User: The target is a nucleotide pyrophosphohydrolase from an Acidobacteriota bacterium. Its largely helical site mixes greasy side chains with acidic and basic ones, so a binder must cover nonpolar surface without stranding charges. How does this 79-residue minibinder approach that?

Target: MSLLPLTPPQSSDSNTNWRDLYRAALLELDPSKLAQRVAEAESAVTAKANELFRNGDGNSEESEDLSDALYALQALRSVLKHASTTVDKPNDMEVA

Starting binder: SVREKIDKIWEKAKGMSEDEAIFYASLSIFRLVRRYGVDPVEVAETVKEVLKEREGELKYVAIEEALEKVADIIILEAN

In silico complex, binder last:
Amino acid sequence: MSLLPLTPPQSSDSNTNWRDLYRAALLELDPSKLAQRVAEAESAVTAKANELFRNGDGNSEESEDLSDALYALQALRSVLKHASTTVDKPNDMEVA
Amino acid sequence: SVREKIDKIWEKAKGMSEDEAIFYASLSIFRLVRRYGVDPVEVAETVKEVLKEREGELKYVAIEEALEKVADIIILEAN
């Protein structure tokens, strides 16, 4: 029973893992595509975190990275909300 | 001390592949804000300062581009 993660087998069947999705979201420049990237990354991060927690690996380096990645993706989600507000443009001064 | 923490991130990222450096450094910077409670503006400004002062040390422009975005995201989140 190897502790080798599922990552090696996943690379043979799936090109998608939470690390790749996280990087894609971080590097995405198109606000319209960013929403999809963030949603996909958050789903993958959450799913992996739950898997590790259930398996008793909740204090692993990966679990810590997942926690921090989720916060980063939530910050990116906030950028998306500001991007929608930015369509109104700063000169609209919505705060007023 | 924020500068020292960020300098340590750079030191470790220098030994990493492009993908690993982006992953490690971005998460480590965000961790300063989330876990250590450091002022987001201070973190973001320090990251930008280090990017300028230590330009080229990470060897891959993609890493520096990603970290610039991290700093921008942190500032936007704080607003």
């Amino acid at each position: 029973m190897s502790l080798l993660p599922l990552t090696p087998p996943q690379s043979s069947d799936s090109n998608t893992n939470w690390r790749d999705l996280y990087r894609a979201a971080l590097l995405e420049l198109d606000p319209s595509k960013l929403a999809q990237r963030v949603a996909e990354a958050e789903s993958a991060v959450t799913a992996k975190a739950n898997e590790l927690f259930r398996n008793g690996d909740g204090n692993s380096e990966e679990s810590e990275d997942l926690s921090d990645a989720l916060y980063a993706l939530q910050a990116l989600r906030s950028v998306l909300k500001h991007a929608s507000t930015t369509v109104d443009k700063p000169n609209d001064m919505e705060v007023a | 001390s924020v500068r020292e923490k960020i300098d340590k991130i750079w030191e470790k990222a220098k030994g990493m592949s492009e993908d690993e450096a982006i992953f490690y450094a971005s998460l480590s910077i965000f961790r300063l804000v989330r876990r250590y409670g450091v002022d987001p503006v201070e973190v973001a400004e320090t990251v930008k300062e280090v990017l300028k002062e230590r330009e080229g040390e990470l060897k891959y422009v993609a890493i520096e581009e990603a970290l610039e975005k991290v700093a921008d995201i942190i500032i936007l989140e704080a607003n």

Advisor: It lays its second and fourth helices against the site. Every structure and effect described here comes from computational prediction, with no binding measured.

User: Each swap is made in the binder's best version so far, the parent. What's Val33 to Ile likely to do to binding?

Advisor: Likely enhance it. In helix 2, Val33 has no steady contact, whereas isoleucine, one carbon larger, reaches the target's Tyr71 and probably adds nonpolar packing. Binder Arg35 also gains a salt bridge to target Glu64. This variant becomes the parent.

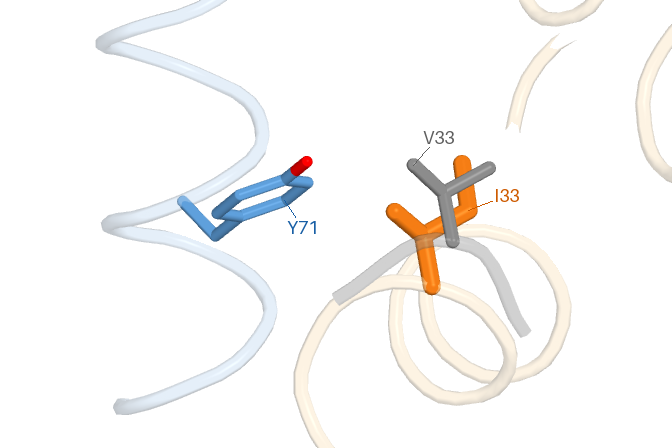
Val33 to Ile beside target Tyr71, with the old side chain gray, the new one orange and target residues blue. Each close-up shows one of several predicted models, with close polar atoms joined by dashes; the description keeps to bonds found in a majority of the models.

User: Would the Arg31 to Leu variant bind less well than the parent?

Advisor: Yes, far less well, by prediction. Arg31, in helix 2, forms salt bridges with the target's Glu64, Asp65 and Asp68. Leucine cannot pair with these acids, which may explain why the variant finds no reliable placement on the target.

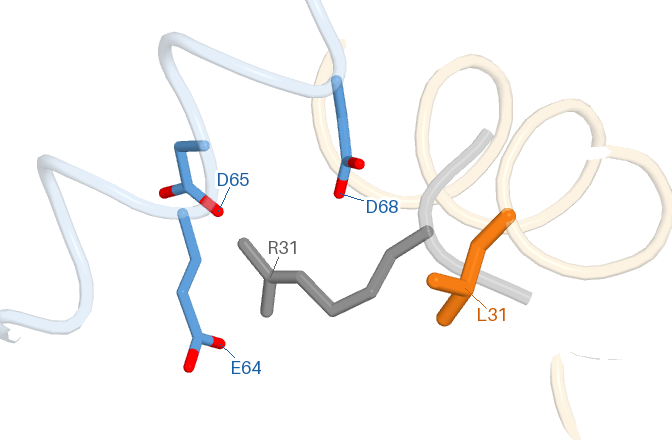
Arg31 to Leu, with target Glu64, Asp65 and Asp68.

User: Up, down or flat: how does Lys69 to Arg affect binding?

Advisor: Up, as modelled. From helix 4, both residues hydrogen-bond to the backbone of target Leu26 and Glu28, but packing shifts from Leu26 to the loop residue Leu29. Arginine's broad, flat tip may suit those backbone oxygens better. Arg69 joins Ile33 in the parent.

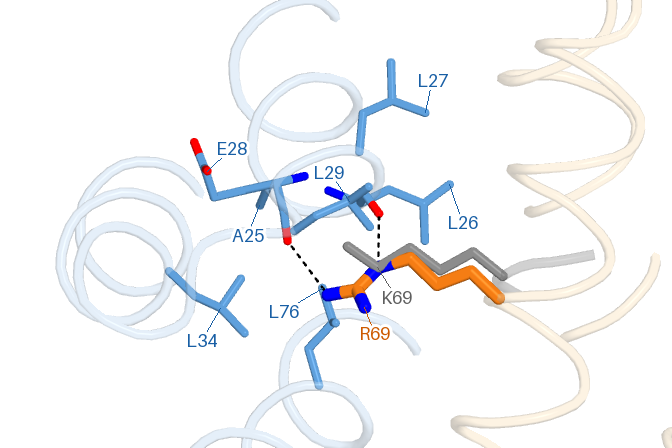
Lys69 to Arg, with target Leu26, Glu28 and Leu29.

User: What should Arg34 to Gln do?

Advisor: Likely diminish binding. Arg34, in helix 2, pairs with the target's Glu64 and Asp68 and lies against Ser67, Asp68 and Tyr71. Neutral glutamine keeps only Tyr71. Binder Arg35 picks up Asp68 and the Glu64 backbone, apparently without making up the loss.

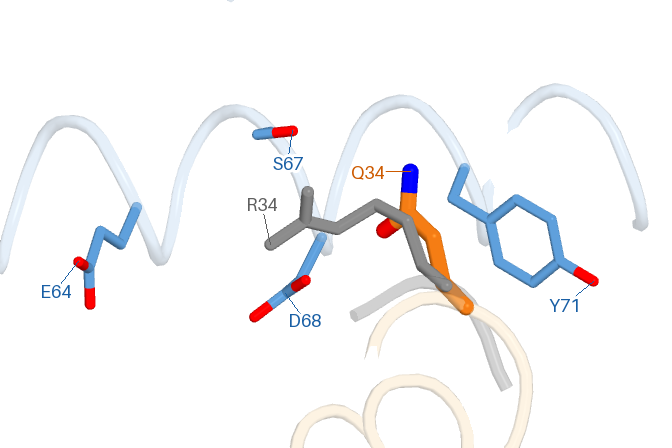
Arg34 to Gln, with target Glu64, Ser67, Asp68 and Tyr71.

User: Would Val70 to Glu bind less well than the parent?

Advisor: Yes, the prediction is much weaker binding. Val70, in helix 4, rests on target Leu26, which glutamate only grazes. Binder Leu76 also loses target Val79, though contacts appear along helix 2. A charge beside a greasy leucine is probably costly.

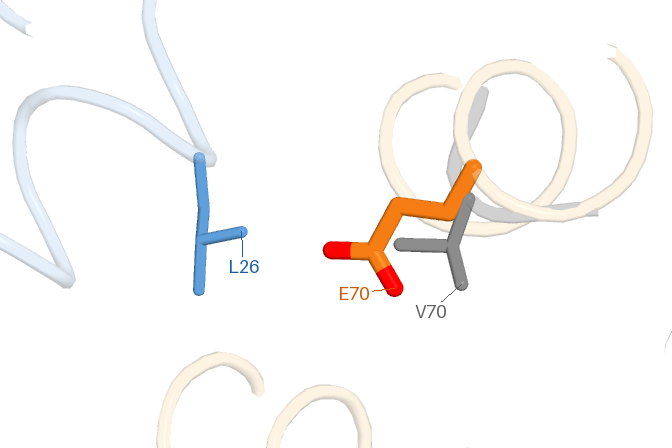
Val70 to Glu near target Leu26, with the old binder overlaid on the new pose.

User: Up, down or flat for Ile73 to Glu?

Advisor: Sharply down, as computed. Ile73, in helix 4, nestles against the target's Ala75 and Leu76. Glutamate instead meets Val79 and hydrogen-bonds to His82, while binder Val70, Leu76 and Glu77 lose their packing. One new hydrogen bond seems poor payment for disrupting a nonpolar patch.

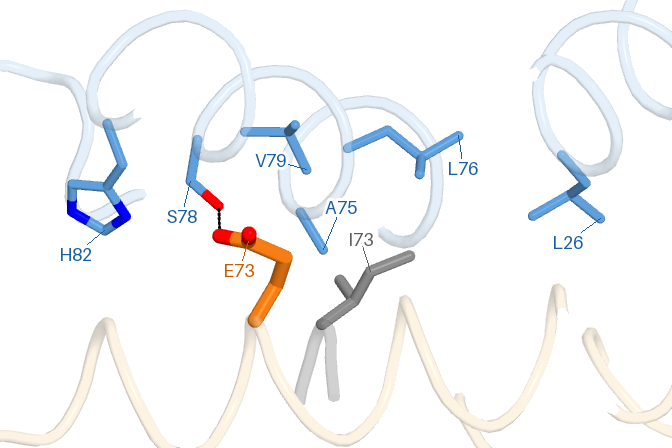
Ile73 to Glu, with target Ala75, Leu76, Val79 and His82.

User: What's Phe30 to Ile likely to do?

Advisor: Likely weaken binding. Phe30, in helix 2, covers the target's Tyr71 and Ala72. Isoleucine touches both and adds Asp68, so the contacts alone don't explain the drop. A flat ring may simply fit this surface better.

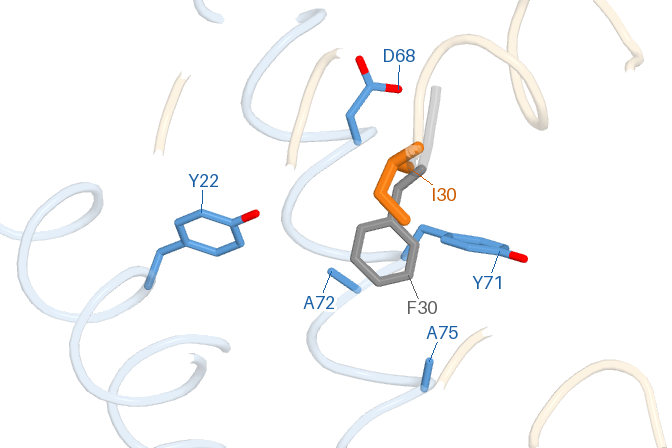
Phe30 to Ile, with target Asp68, Tyr71 and Ala72.

User: Would Arg69 to Tyr bind less well than the parent?

Advisor: Yes, it is expected to bind far less well. The hydrogen bonds to the backbone of target Leu26 and Glu28 vanish, along with the packing on Leu29. Tyrosine merely brushes target Leu34 and Leu76; its rigid ring probably cannot follow arginine's path.

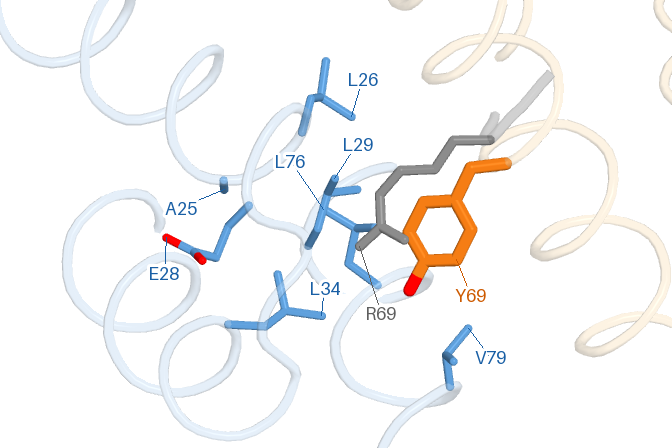
Arg69 to Tyr, with target Leu26, Glu28, Leu29, Leu34 and Leu76.

User: And Arg69 to Met: up, down or flat?

Advisor: Steeply down, in the prediction. Methionine is flexible and settles on target Leu26, which binder Val70 loses, but its side chain cannot donate hydrogen bonds. Together with tyrosine, it suggests this position needs a long, positively charged donor for the target's backbone.

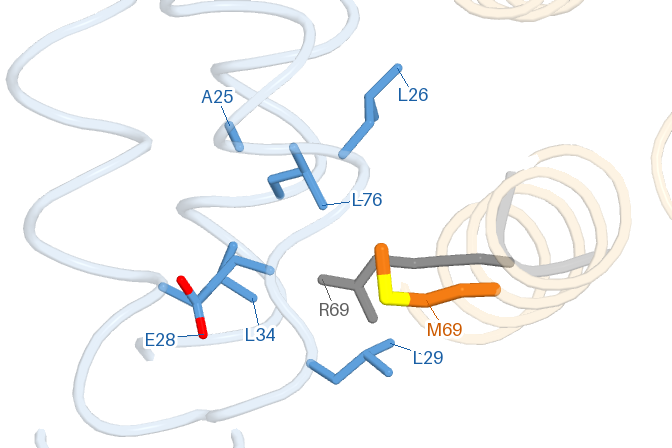
Arg69 to Met, with target Leu26, Glu28 and Leu29.

User: What would Arg35 to Pro do to binding?

Advisor: Likely diminish it. Arg35 lies against target Glu64 and forms a salt bridge with it, whereas proline holds no lasting contact. Lacking a backbone NH, proline may also disturb helix 2, and this variant cannot separate the two effects.

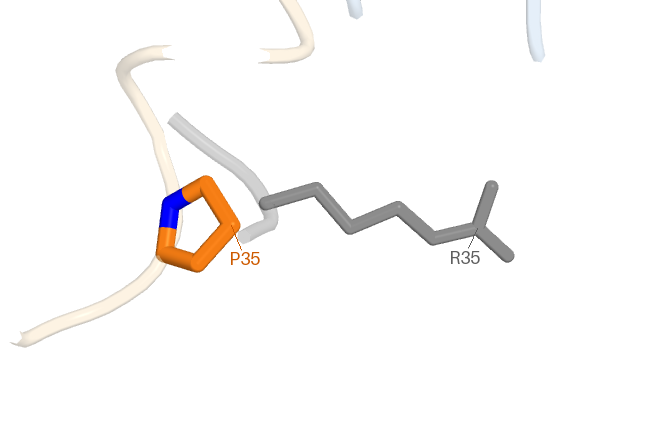
Arg35 to Pro, with the old binder overlaid on the new pose and no target residue near enough to draw.

User: Would Ile73 to Val bind less well than the parent?

Advisor: No, about as well, by prediction. Valine keeps both contacts, with the target's Ala75 and Leu76, so a slightly smaller nonpolar side chain seems sufficient. The parent retains isoleucine.

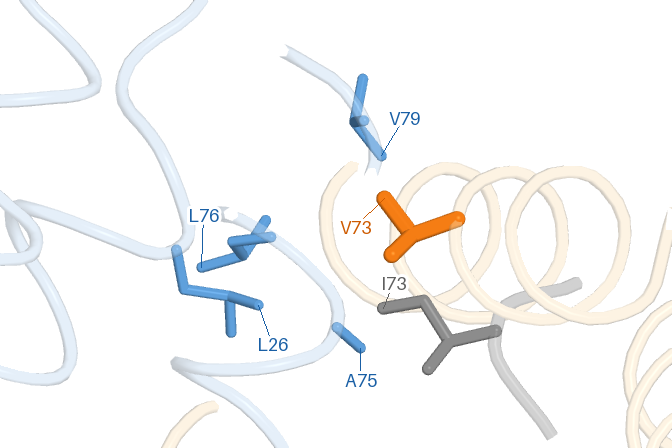
Ile73 to Val, with target Ala75 and Leu76.

User: Up, down or flat for Arg31 to Lys?

Advisor: Down, as modelled. Lysine keeps the charge and still touches target Asp68, but the salt bridges to Asp65 and Asp68 disappear, and binder Arg34 loses its own to Asp68. Arginine's forked tip can probably span neighboring acids in a way that a single amine cannot.

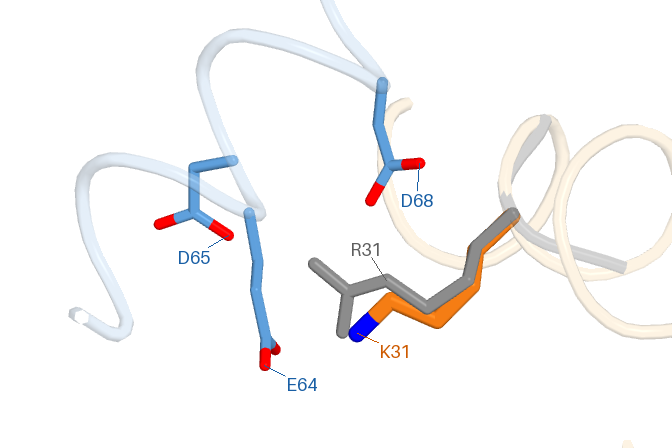
Arg31 to Lys, with target Glu64, Asp65 and Asp68.

User: What's the likely effect of Arg31 to Ile?

Advisor: Likely a large loss of binding. Isoleucine leans on target Asp68 but forfeits both salt bridges, even though binder Arg35 now pairs with Asp68. Leucine and isoleucine both fare worse than lysine, suggesting that charge matters here as well as shape.

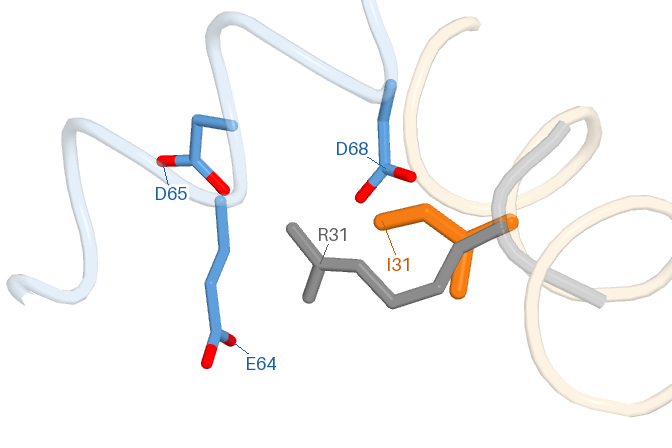
Arg31 to Ile, with target Glu64, Asp65 and Asp68.

User: Would Arg34 to Tyr bind less well than the parent?

Advisor: Yes, it is predicted to. Tyrosine preserves the packing on the target's Ser67, Asp68 and Tyr71 but not the salt bridges, and binder Arg35 moves its own from Glu64 to Asp68. Covering the same residues appears insufficient without the charge pairing.

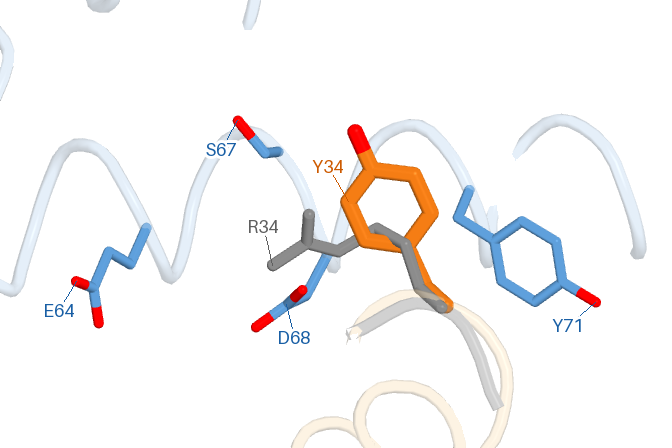
Arg34 to Tyr, with target Glu64, Ser67, Asp68 and Tyr71.

User: Up, down or flat for Phe23 to Leu?

Advisor: Up, as computed. In helix 2, Phe23 touches the target's Trp18, Arg19, Tyr22 and Arg23, while leucine keeps only Arg19 and Tyr22. The lost contacts don't account for a gain, though the smaller side chain may seat more comfortably. Leu23 is carried forward.

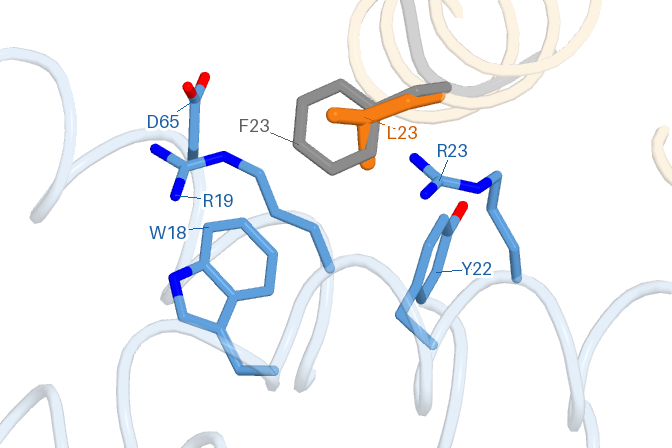
Phe23 to Leu, with target Trp18, Arg19, Tyr22 and Arg23.

User: On this new parent, what's Ile73 to Val likely to do?

Advisor: Likely nothing. Isoleucine here reaches target Val79 as well as Ala75 and Leu76. Valine gives up Val79 at no evident cost, so that contact looks dispensable. Ile73 stays.

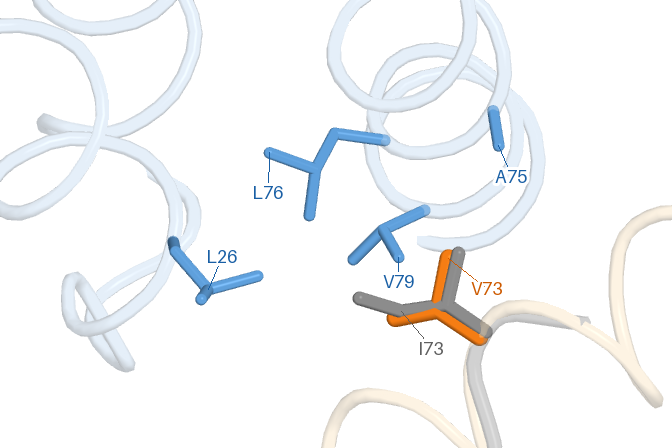
Ile73 to Val, with target Ala75, Leu76 and Val79.

User: Would Arg34 to Lys bind less well than the parent?

Advisor: Yes, weaker binding is expected. Lysine hydrogen-bonds to target Ser67 and touches Tyr71, but pairs with neither Glu64 nor Asp68. Like glutamine and tyrosine, it falls short, so arginine's reach and geometry seem to matter beyond its charge.

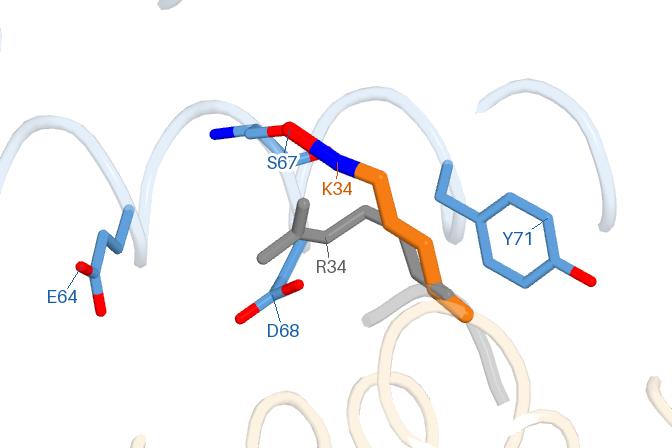
Arg34 to Lys, with target Glu64, Ser67, Asp68 and Tyr71.

User: Up, down or flat for Ala66 to Tyr?

Advisor: Far down, by prediction. Ala66, in helix 4, scarcely reaches target Leu27, and tyrosine packs against it. That added contact doesn't explain the loss; the bulky ring may crowd the interface or the binder's own helices.

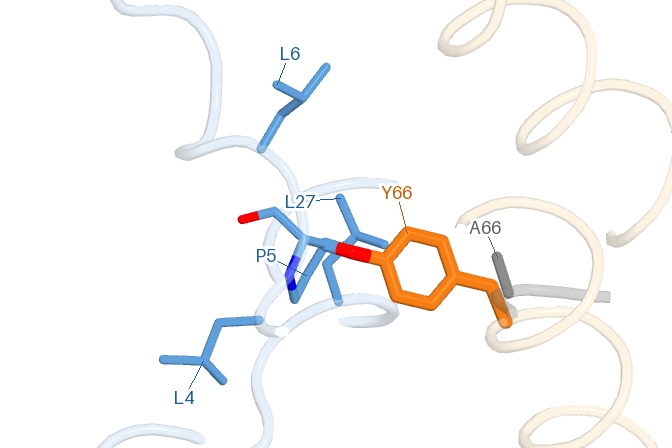
Ala66 to Tyr, with target Leu4, Pro5, Leu6 and Leu27.

User: Which design comes out best, and what does this target want?

Advisor: The best combines Val33 to Ile, Lys69 to Arg and Phe23 to Leu. It is predicted to bind far better than the start, with a confidently modelled interface.

Final binder: SVREKIDKIWEKAKGMSEDEAILYASLSIFRLIRRYGVDPVEVAETVKEVLKEREGELKYVAIEEALERVADIIILEAN

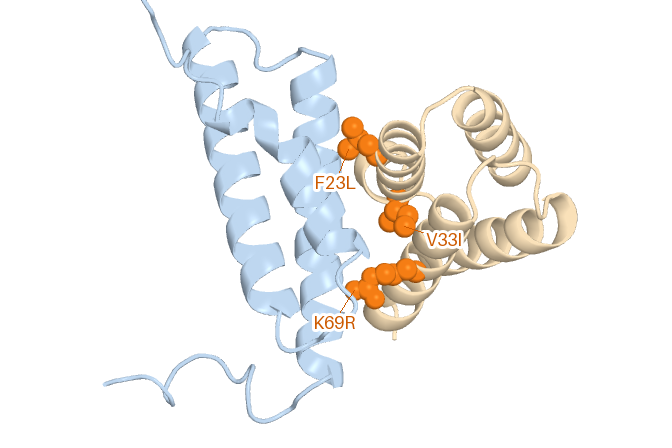
The final complex, with the target pale blue, the binder pale orange and the changed side chains as orange spheres.

The predictions favor arginine at binder positions 31, 34 and 35, facing the target's acidic Glu64, Asp65 and Asp68, and at 69, bonding to the backbone of target Leu26 and Glu28. Lysine does less well at 31, 34 and 69.

Between these polar anchors, they favor fitted nonpolar side chains: leucine at 23 against target Tyr22, phenylalanine at 30 and isoleucine at 33 against Tyr71, valine at 70 against Leu26, and isoleucine or valine at 73 against Ala75 and Leu76.

They argue against uncharged replacements for the arginines, glutamate at 70 or 73, proline at 35 and a bulky ring at 66. Touching more of the target does not by itself improve predicted binding.